# A helical minibinder against an orphan protein from Pseudoalteromonas

The starting design was a 64-residue minibinder that laid its second and third helices against an orphan protein from Pseudoalteromonas. All structures and binding changes here were computed from predicted interfaces, not measured.

Target sequence: MSNQDITALKHAFTSDKLFYDDANFPRGFSRSGNFTLLEAEILENYGAILQALHKKTVQPSNDLQTQFVKTLQGEQEPSNAFEKAWLKYLKLTTNAARFHTVFGKSKSTGSEISYGRQIEEF

Starting binder: PSVEELVAMLSPQERLDYYQLKELIENGEYDEFREIAEYYYEYYRERGDYAFVMLYYMLMARVQ

Helix 2 of the binder ran along the target's F35–T36 loop and the start of the following helix, at L37. Binder helix 3 covered the target's L37, L38 and nearby I6, while binder E29 and E32 formed salt bridges with target K84. This design was the first lead.

## D17N, E32I and Y39H

D17 lay against target T36 and hydrogen-bonded to the L37 backbone, E32 paired with target K84, and Y39 covered target I6, L37 and L38 while bonding to E41. With these mutations applied, predicted binding was greatly reduced. No reliable pose emerged, so the loss could not be traced to one residue.

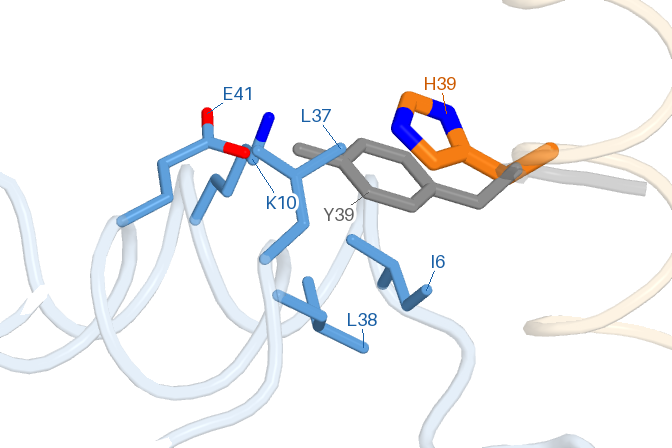
Y39H laid onto the earlier pose near target I6, L37, L38 and E41, with the old side chain gray, the new one orange and target residues blue. Here and below, any dashes link polar atoms that lie close in one sampled model; the text goes by what most predictions agree on, which may be fewer bonds.

## E32K and Y40L

Besides E32's salt bridge, this variant altered Y40, which hydrogen-bonded to target T36 and rested on L37 and L38. Against the current lead, it was predicted to bind far more weakly. K32 found no steady partner, L40 kept only target L37, and binder E29, Q20 and I36 lost contacts, although Q13 and D17 gained some. Losing the tyrosine's reach and hydroxyl may have contributed.

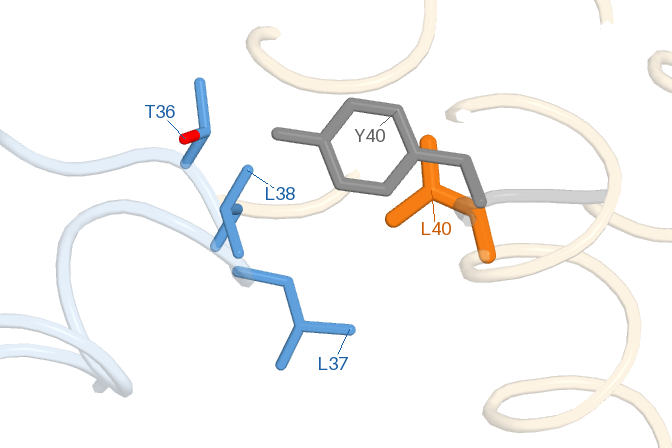
Y40L beside target T36, L37 and L38.

## E32R, I36Y and E46K

E32 again gave up its pairing with target K84; I36 had touched target L38, and E46 nothing consistently. The predicted change in binding was an increase, and this variant became the current lead.

R32 hydrogen-bonded to the backbone of target S79, despite the like charge of K84 nearby. Y36 spanned target I6 and L38, while binder Y39 let go of I6, and K46 made no steady contact. The ring probably covered this hydrophobic patch better, though arginine's new bond could also have helped.

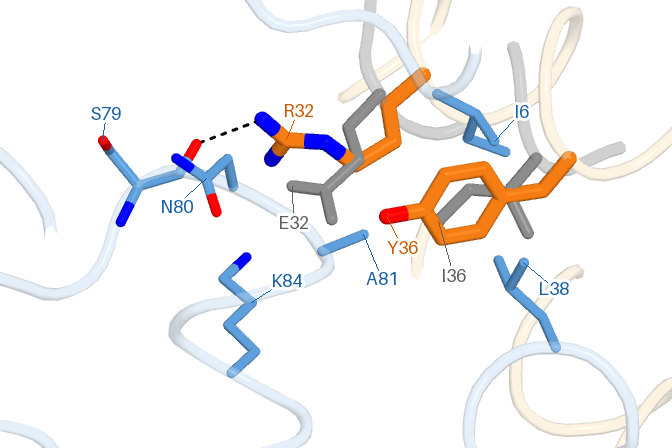
E32R and I36Y among target I6, L38, S79 and K84.

## V7I and Q20E

V7, in helix 1, had no steady target contact, and Q20 leaned on target T36. As a result of these mutations, much predicted affinity was gained, and the variant became the current lead, now carrying five mutations.

I7 stayed off the target, and E20 remained on target T36, close to the like-charged E39. Neither obviously explained the gain. Binder Q13, however, acquired hydrogen bonds to target S30 and the T36 backbone, while L16 lost target G33, so helix 2 may have settled differently on the loop.

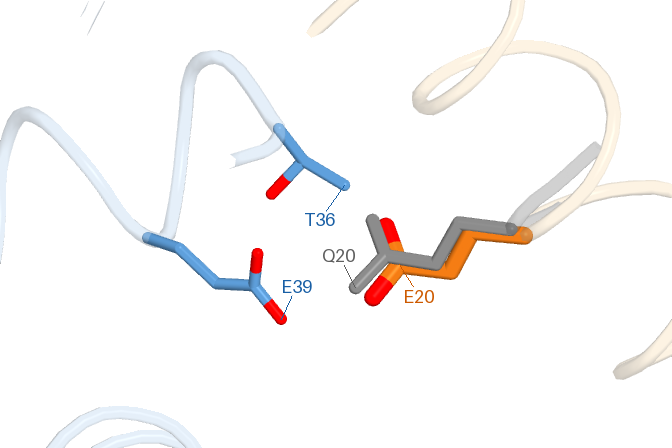
Q20E beside target T36 and E39.

## L16V, D17E and E35D

In the current lead, L16 rested on target N34, F35 and T36, D17 held the target's L37 backbone, and E35 lay against target D5 and I6, bonding to the I6 backbone. With the three mutations applied, modelled binding fell sharply, and the pose was uncertain. Both acids kept their charge but changed length, which backbone hydrogen bonds may tolerate poorly.

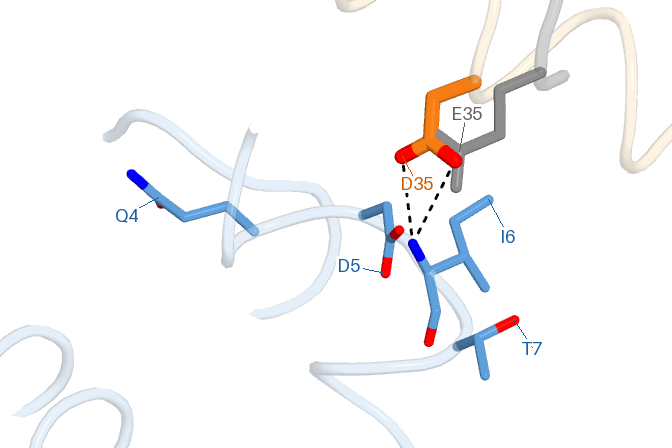
E35D near target D5, I6 and T7.

## E20D, Y40W and Y44F

E20 touched target T36, Y40 bonded to it, and both Y40 and Y44 lay on target L37. This variant was expected to bind much less tightly than the current lead, and could not be placed with confidence. Keeping rings at both tyrosine positions was not enough, though the shorter acid might also have mattered.

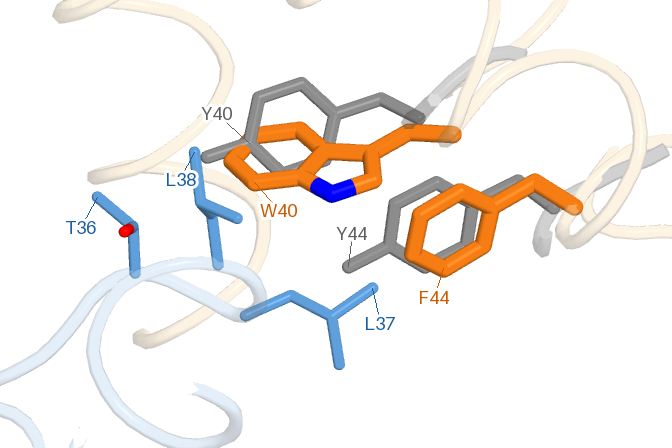
Y40W and Y44F laid onto the earlier pose by target T36, L37 and L38.

## Q13Y, E20Q and R32T

Q13 hydrogen-bonded to target S30 and the F35 and T36 backbone, E20 met target T36, and R32 reached target S79. The computed change was a large decrease in binding, with no dependable pose. Tyrosine probably could not reproduce the amide's bonding, and threonine is much shorter than arginine.

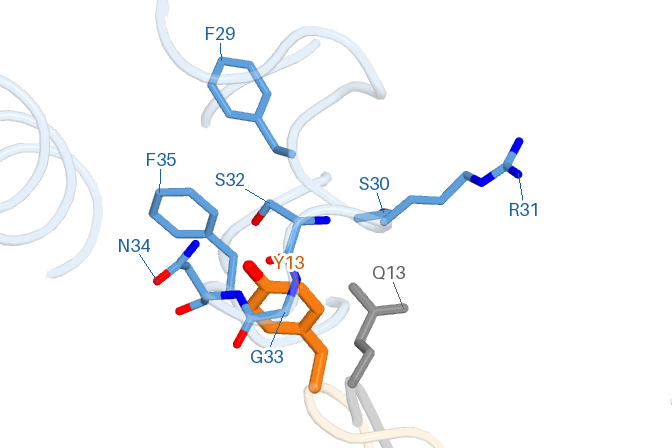
Q13Y laid onto the earlier pose near target S30, G33, N34 and F35.

## E20S, Y36W and Y40F

E20 and Y40 both contacted target T36, while Y36 bridged target I6 and L38. These mutations cost a great deal of predicted affinity and left the docking unresolved. Phenylalanine lacks the hydroxyl that bonded to T36, and tryptophan may have been too bulky.

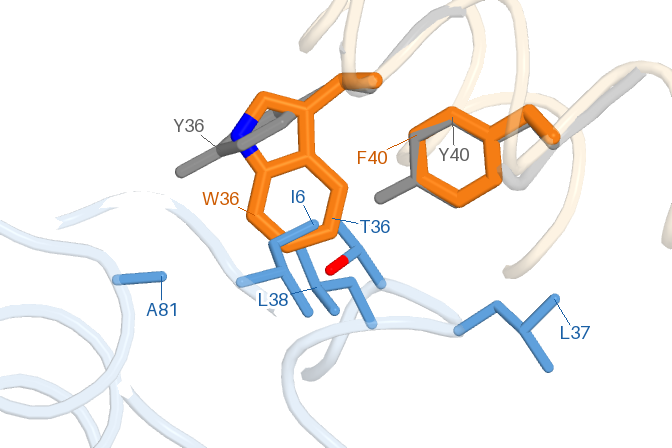
Y36W and Y40F laid onto the earlier pose near target I6, T36, L37 and L38.

## Q13M, L16A and D17S

These three residues together gripped the target from S30 to L37. With the mutations applied, predicted binding was much reduced.

M13 still lay against target S30, T36 and L37, but without glutamine's hydrogen bonds. A16 reached only target T36, and S17 kept the bond to the L37 backbone but left T36. Binder Y39 gained a bond to target K10, which apparently could not make up for the looser hold on the loop.

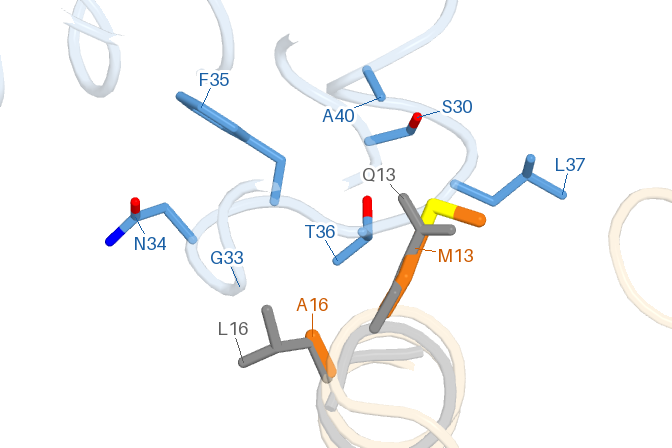
Q13M and L16A along target S30, N34, F35, T36 and L37.

## L16Y, Y40F and Y44F

L16 sat on the target's N34–T36 stretch, Y40 bonded to target T36, and Y44 touched target L37. Compared with the current lead, the variant was predicted to bind far more weakly, in no well-defined orientation. Crowding at the loop and the lost hydroxyls were both plausible causes.

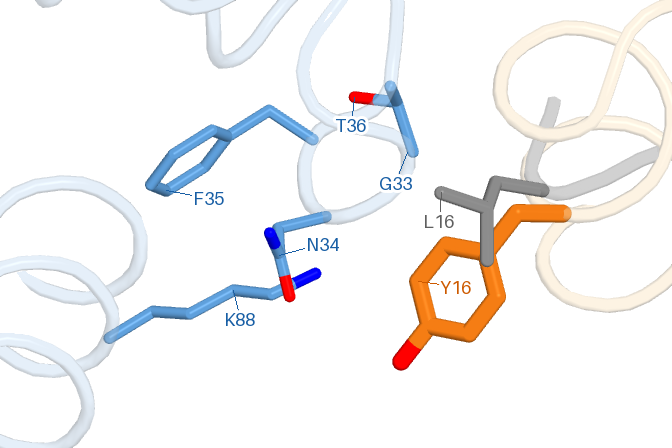
L16Y laid onto the earlier pose near target G33, N34, F35 and T36.

## D17G, Y39E and Y40L

D17, Y39 and Y40 surrounded target L37, with Y39 also bonding to target E41. Modelled binding showed a steep decrease, and no trustworthy pose was found. The mutations removed much of the cover over L37 and would likely have put an acid beside the target's E41.

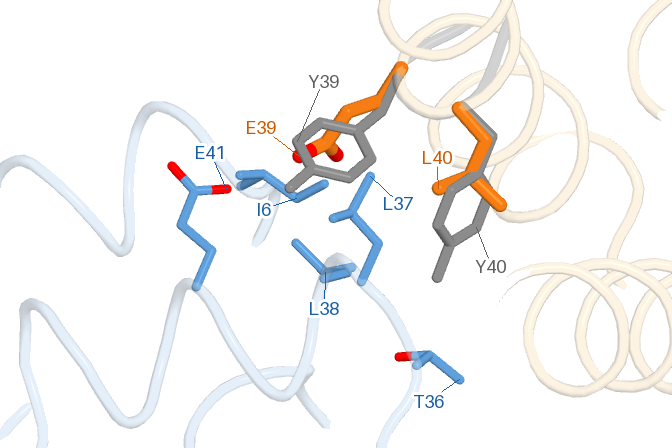
Y39E and Y40L laid onto the earlier pose by target T36, L37, L38 and E41.

## Q13M and E38D

Q13 bonded to the target loop, whereas binder E38 had no steady partner. Much of the predicted affinity was lost, along with any clear pose. Methionine's inability to replace the amide's bonds was the likelier cause, though aspartate could have weakened helix 3.

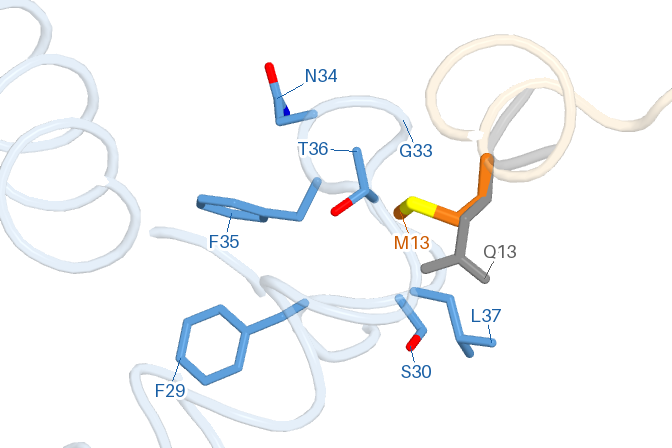
Q13M laid onto the earlier pose near target S30, F35, T36 and L37.

## L16A and Y40F

L16 and Y40 met target T36 from different binder helices. With both replaced, expected binding dropped greatly and the placement was unreliable. Trimming the leucine and removing the hydroxyl probably loosened both holds on that threonine.

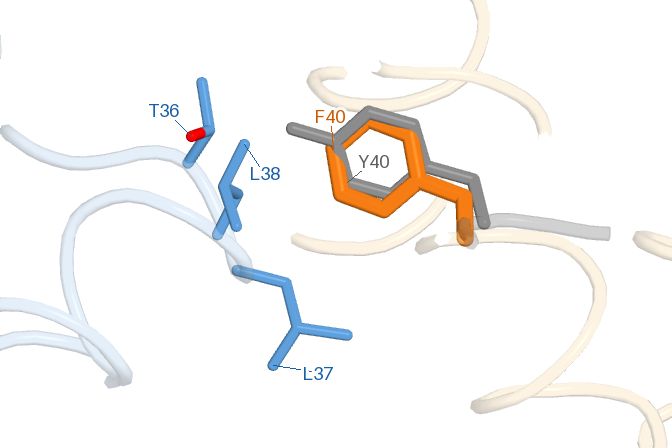
Y40F beside target T36, L37 and L38.

## Q13D and R32E

Q13 and R32 bonded to target backbone, at F35–T36 and S79 respectively. Set against the current lead, the variant was computed to bind much more weakly, without a convincing pose. Glutamate might have restored the salt bridge to target K84, but neither acid can normally donate a hydrogen bond to a backbone carbonyl.

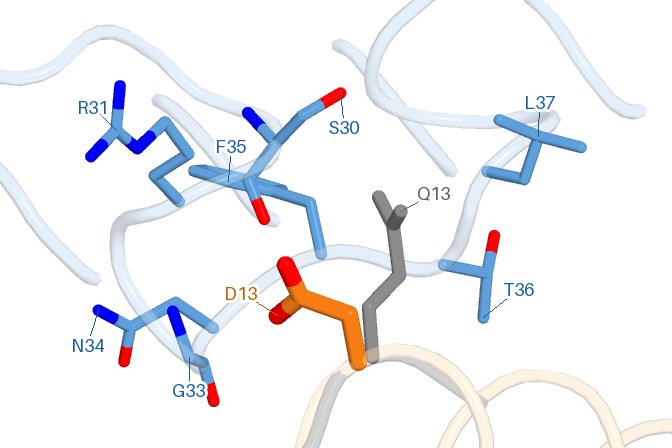
Q13D laid onto the earlier pose near target S30, F35, T36 and L37.

## E20Q and Y36I

These mutations restored the starting residues where E20 touched target T36 and Y36 covered target I6 and L38. The predicted change was a large decrease in binding.

Q20 still met target T36, but I36 only grazed target I6 and L38, and binder R32 lost its bond to target S79. This suggested that the ring both filled the patch and helped position the arginine, although the glutamate's share could not be separated.

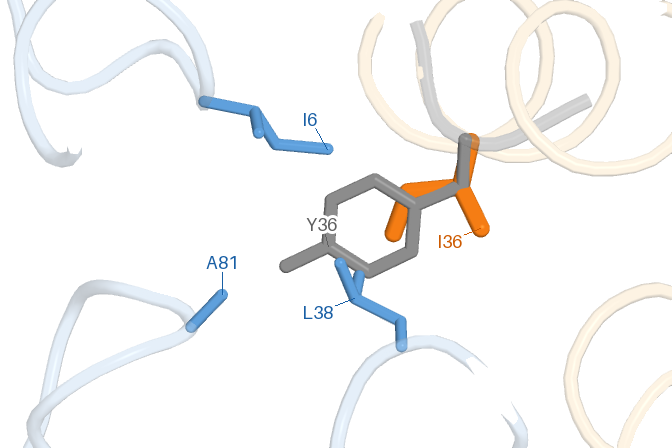
Y36I near target I6, L38 and A81.

## L16V and Y39N

L16 lay along the target loop, and Y39 covered target L37 and L38 and bonded to E41. As a result of these mutations, predicted affinity fell a long way, and no firm pose remained. Both replacements were smaller and probably left gaps.

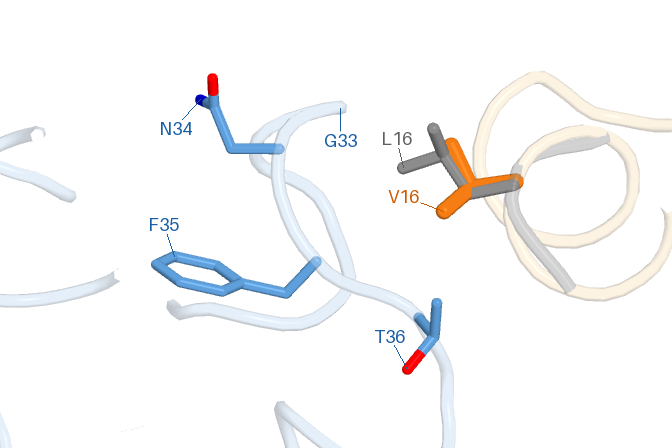
L16V laid onto the earlier pose near target N34, F35 and T36.

## D17N and R32Q

D17 and R32 bonded to the backbone of target L37 and S79, respectively. With neutral amides in their place, modelled binding was greatly reduced and the orientation was in doubt. A carboxylate suits the exposed backbone NH groups at the start of a helix, where L37 sits, so asparagine may have been a poorer partner; glutamine also lacks arginine's reach.

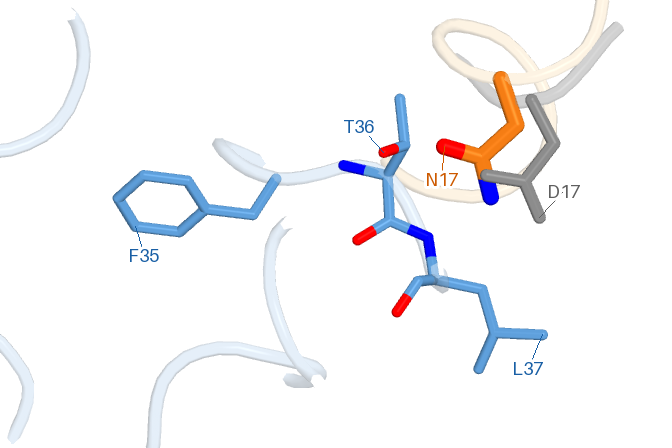
D17N laid onto the earlier pose by target F35, T36 and L37.

## P12E and D17Y

P12 had no steady target contact, while D17 sat against target T36 and the L37 backbone. This variant was predicted to bind far less tightly than the current lead and gave no credible pose. Tyrosine was probably too large for aspartate's niche, and removing proline may have disturbed the start of helix 2.

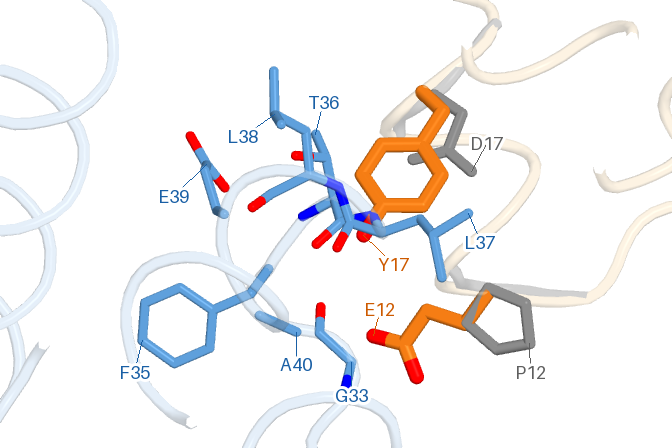
D17Y and P12E laid onto the earlier pose near target F35, T36, L37 and L38.

## The final design and what the target favors

The best design carried V7I, Q20E, E32R, I36Y and E46K. It was predicted to bind far better than the starting design, with a confidently modelled interface.

Final binder: PSVEELIAMLSPQERLDYYELKELIENGEYDRFREYAEYYYEYYRKRGDYAFVMLYYMLMARVQ

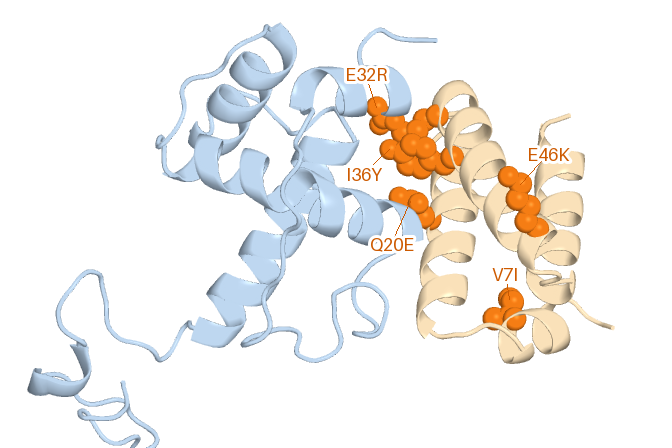
The final complex, with the target pale blue, the binder pale orange and side chains that differ from the start as orange spheres.

Every variant changed several residues, so preferences at single positions remain inferences. On binder helix 2, the predictions favor a close fit to the target's loop: glutamine at 13 to bond with S30 and the backbone, leucine at 16 against N34–T36, and aspartate at 17 for the L37 backbone. Glutamate at 20 belonged to the best combination, for reasons the contacts did not reveal.

On binder helix 3, they favor tyrosines at 36, 39, 40, 43 and 44 over the target's I6, L37 and L38, with Y39 and Y40 also bonding to target E41 and T36, although Y43 was never varied. Arginine at 32 and glutamate at 35 provide the reach to the target backbone at S79 and I6.

The changes to avoid are those that shrink this aromatic cover, remove its hydroxyls, crowd the loop or alter the backbone-binding side chains, even conservatively. Charge matching alone was a poor guide, since the favored design placed E20, R32 and E35 near like charges on the target.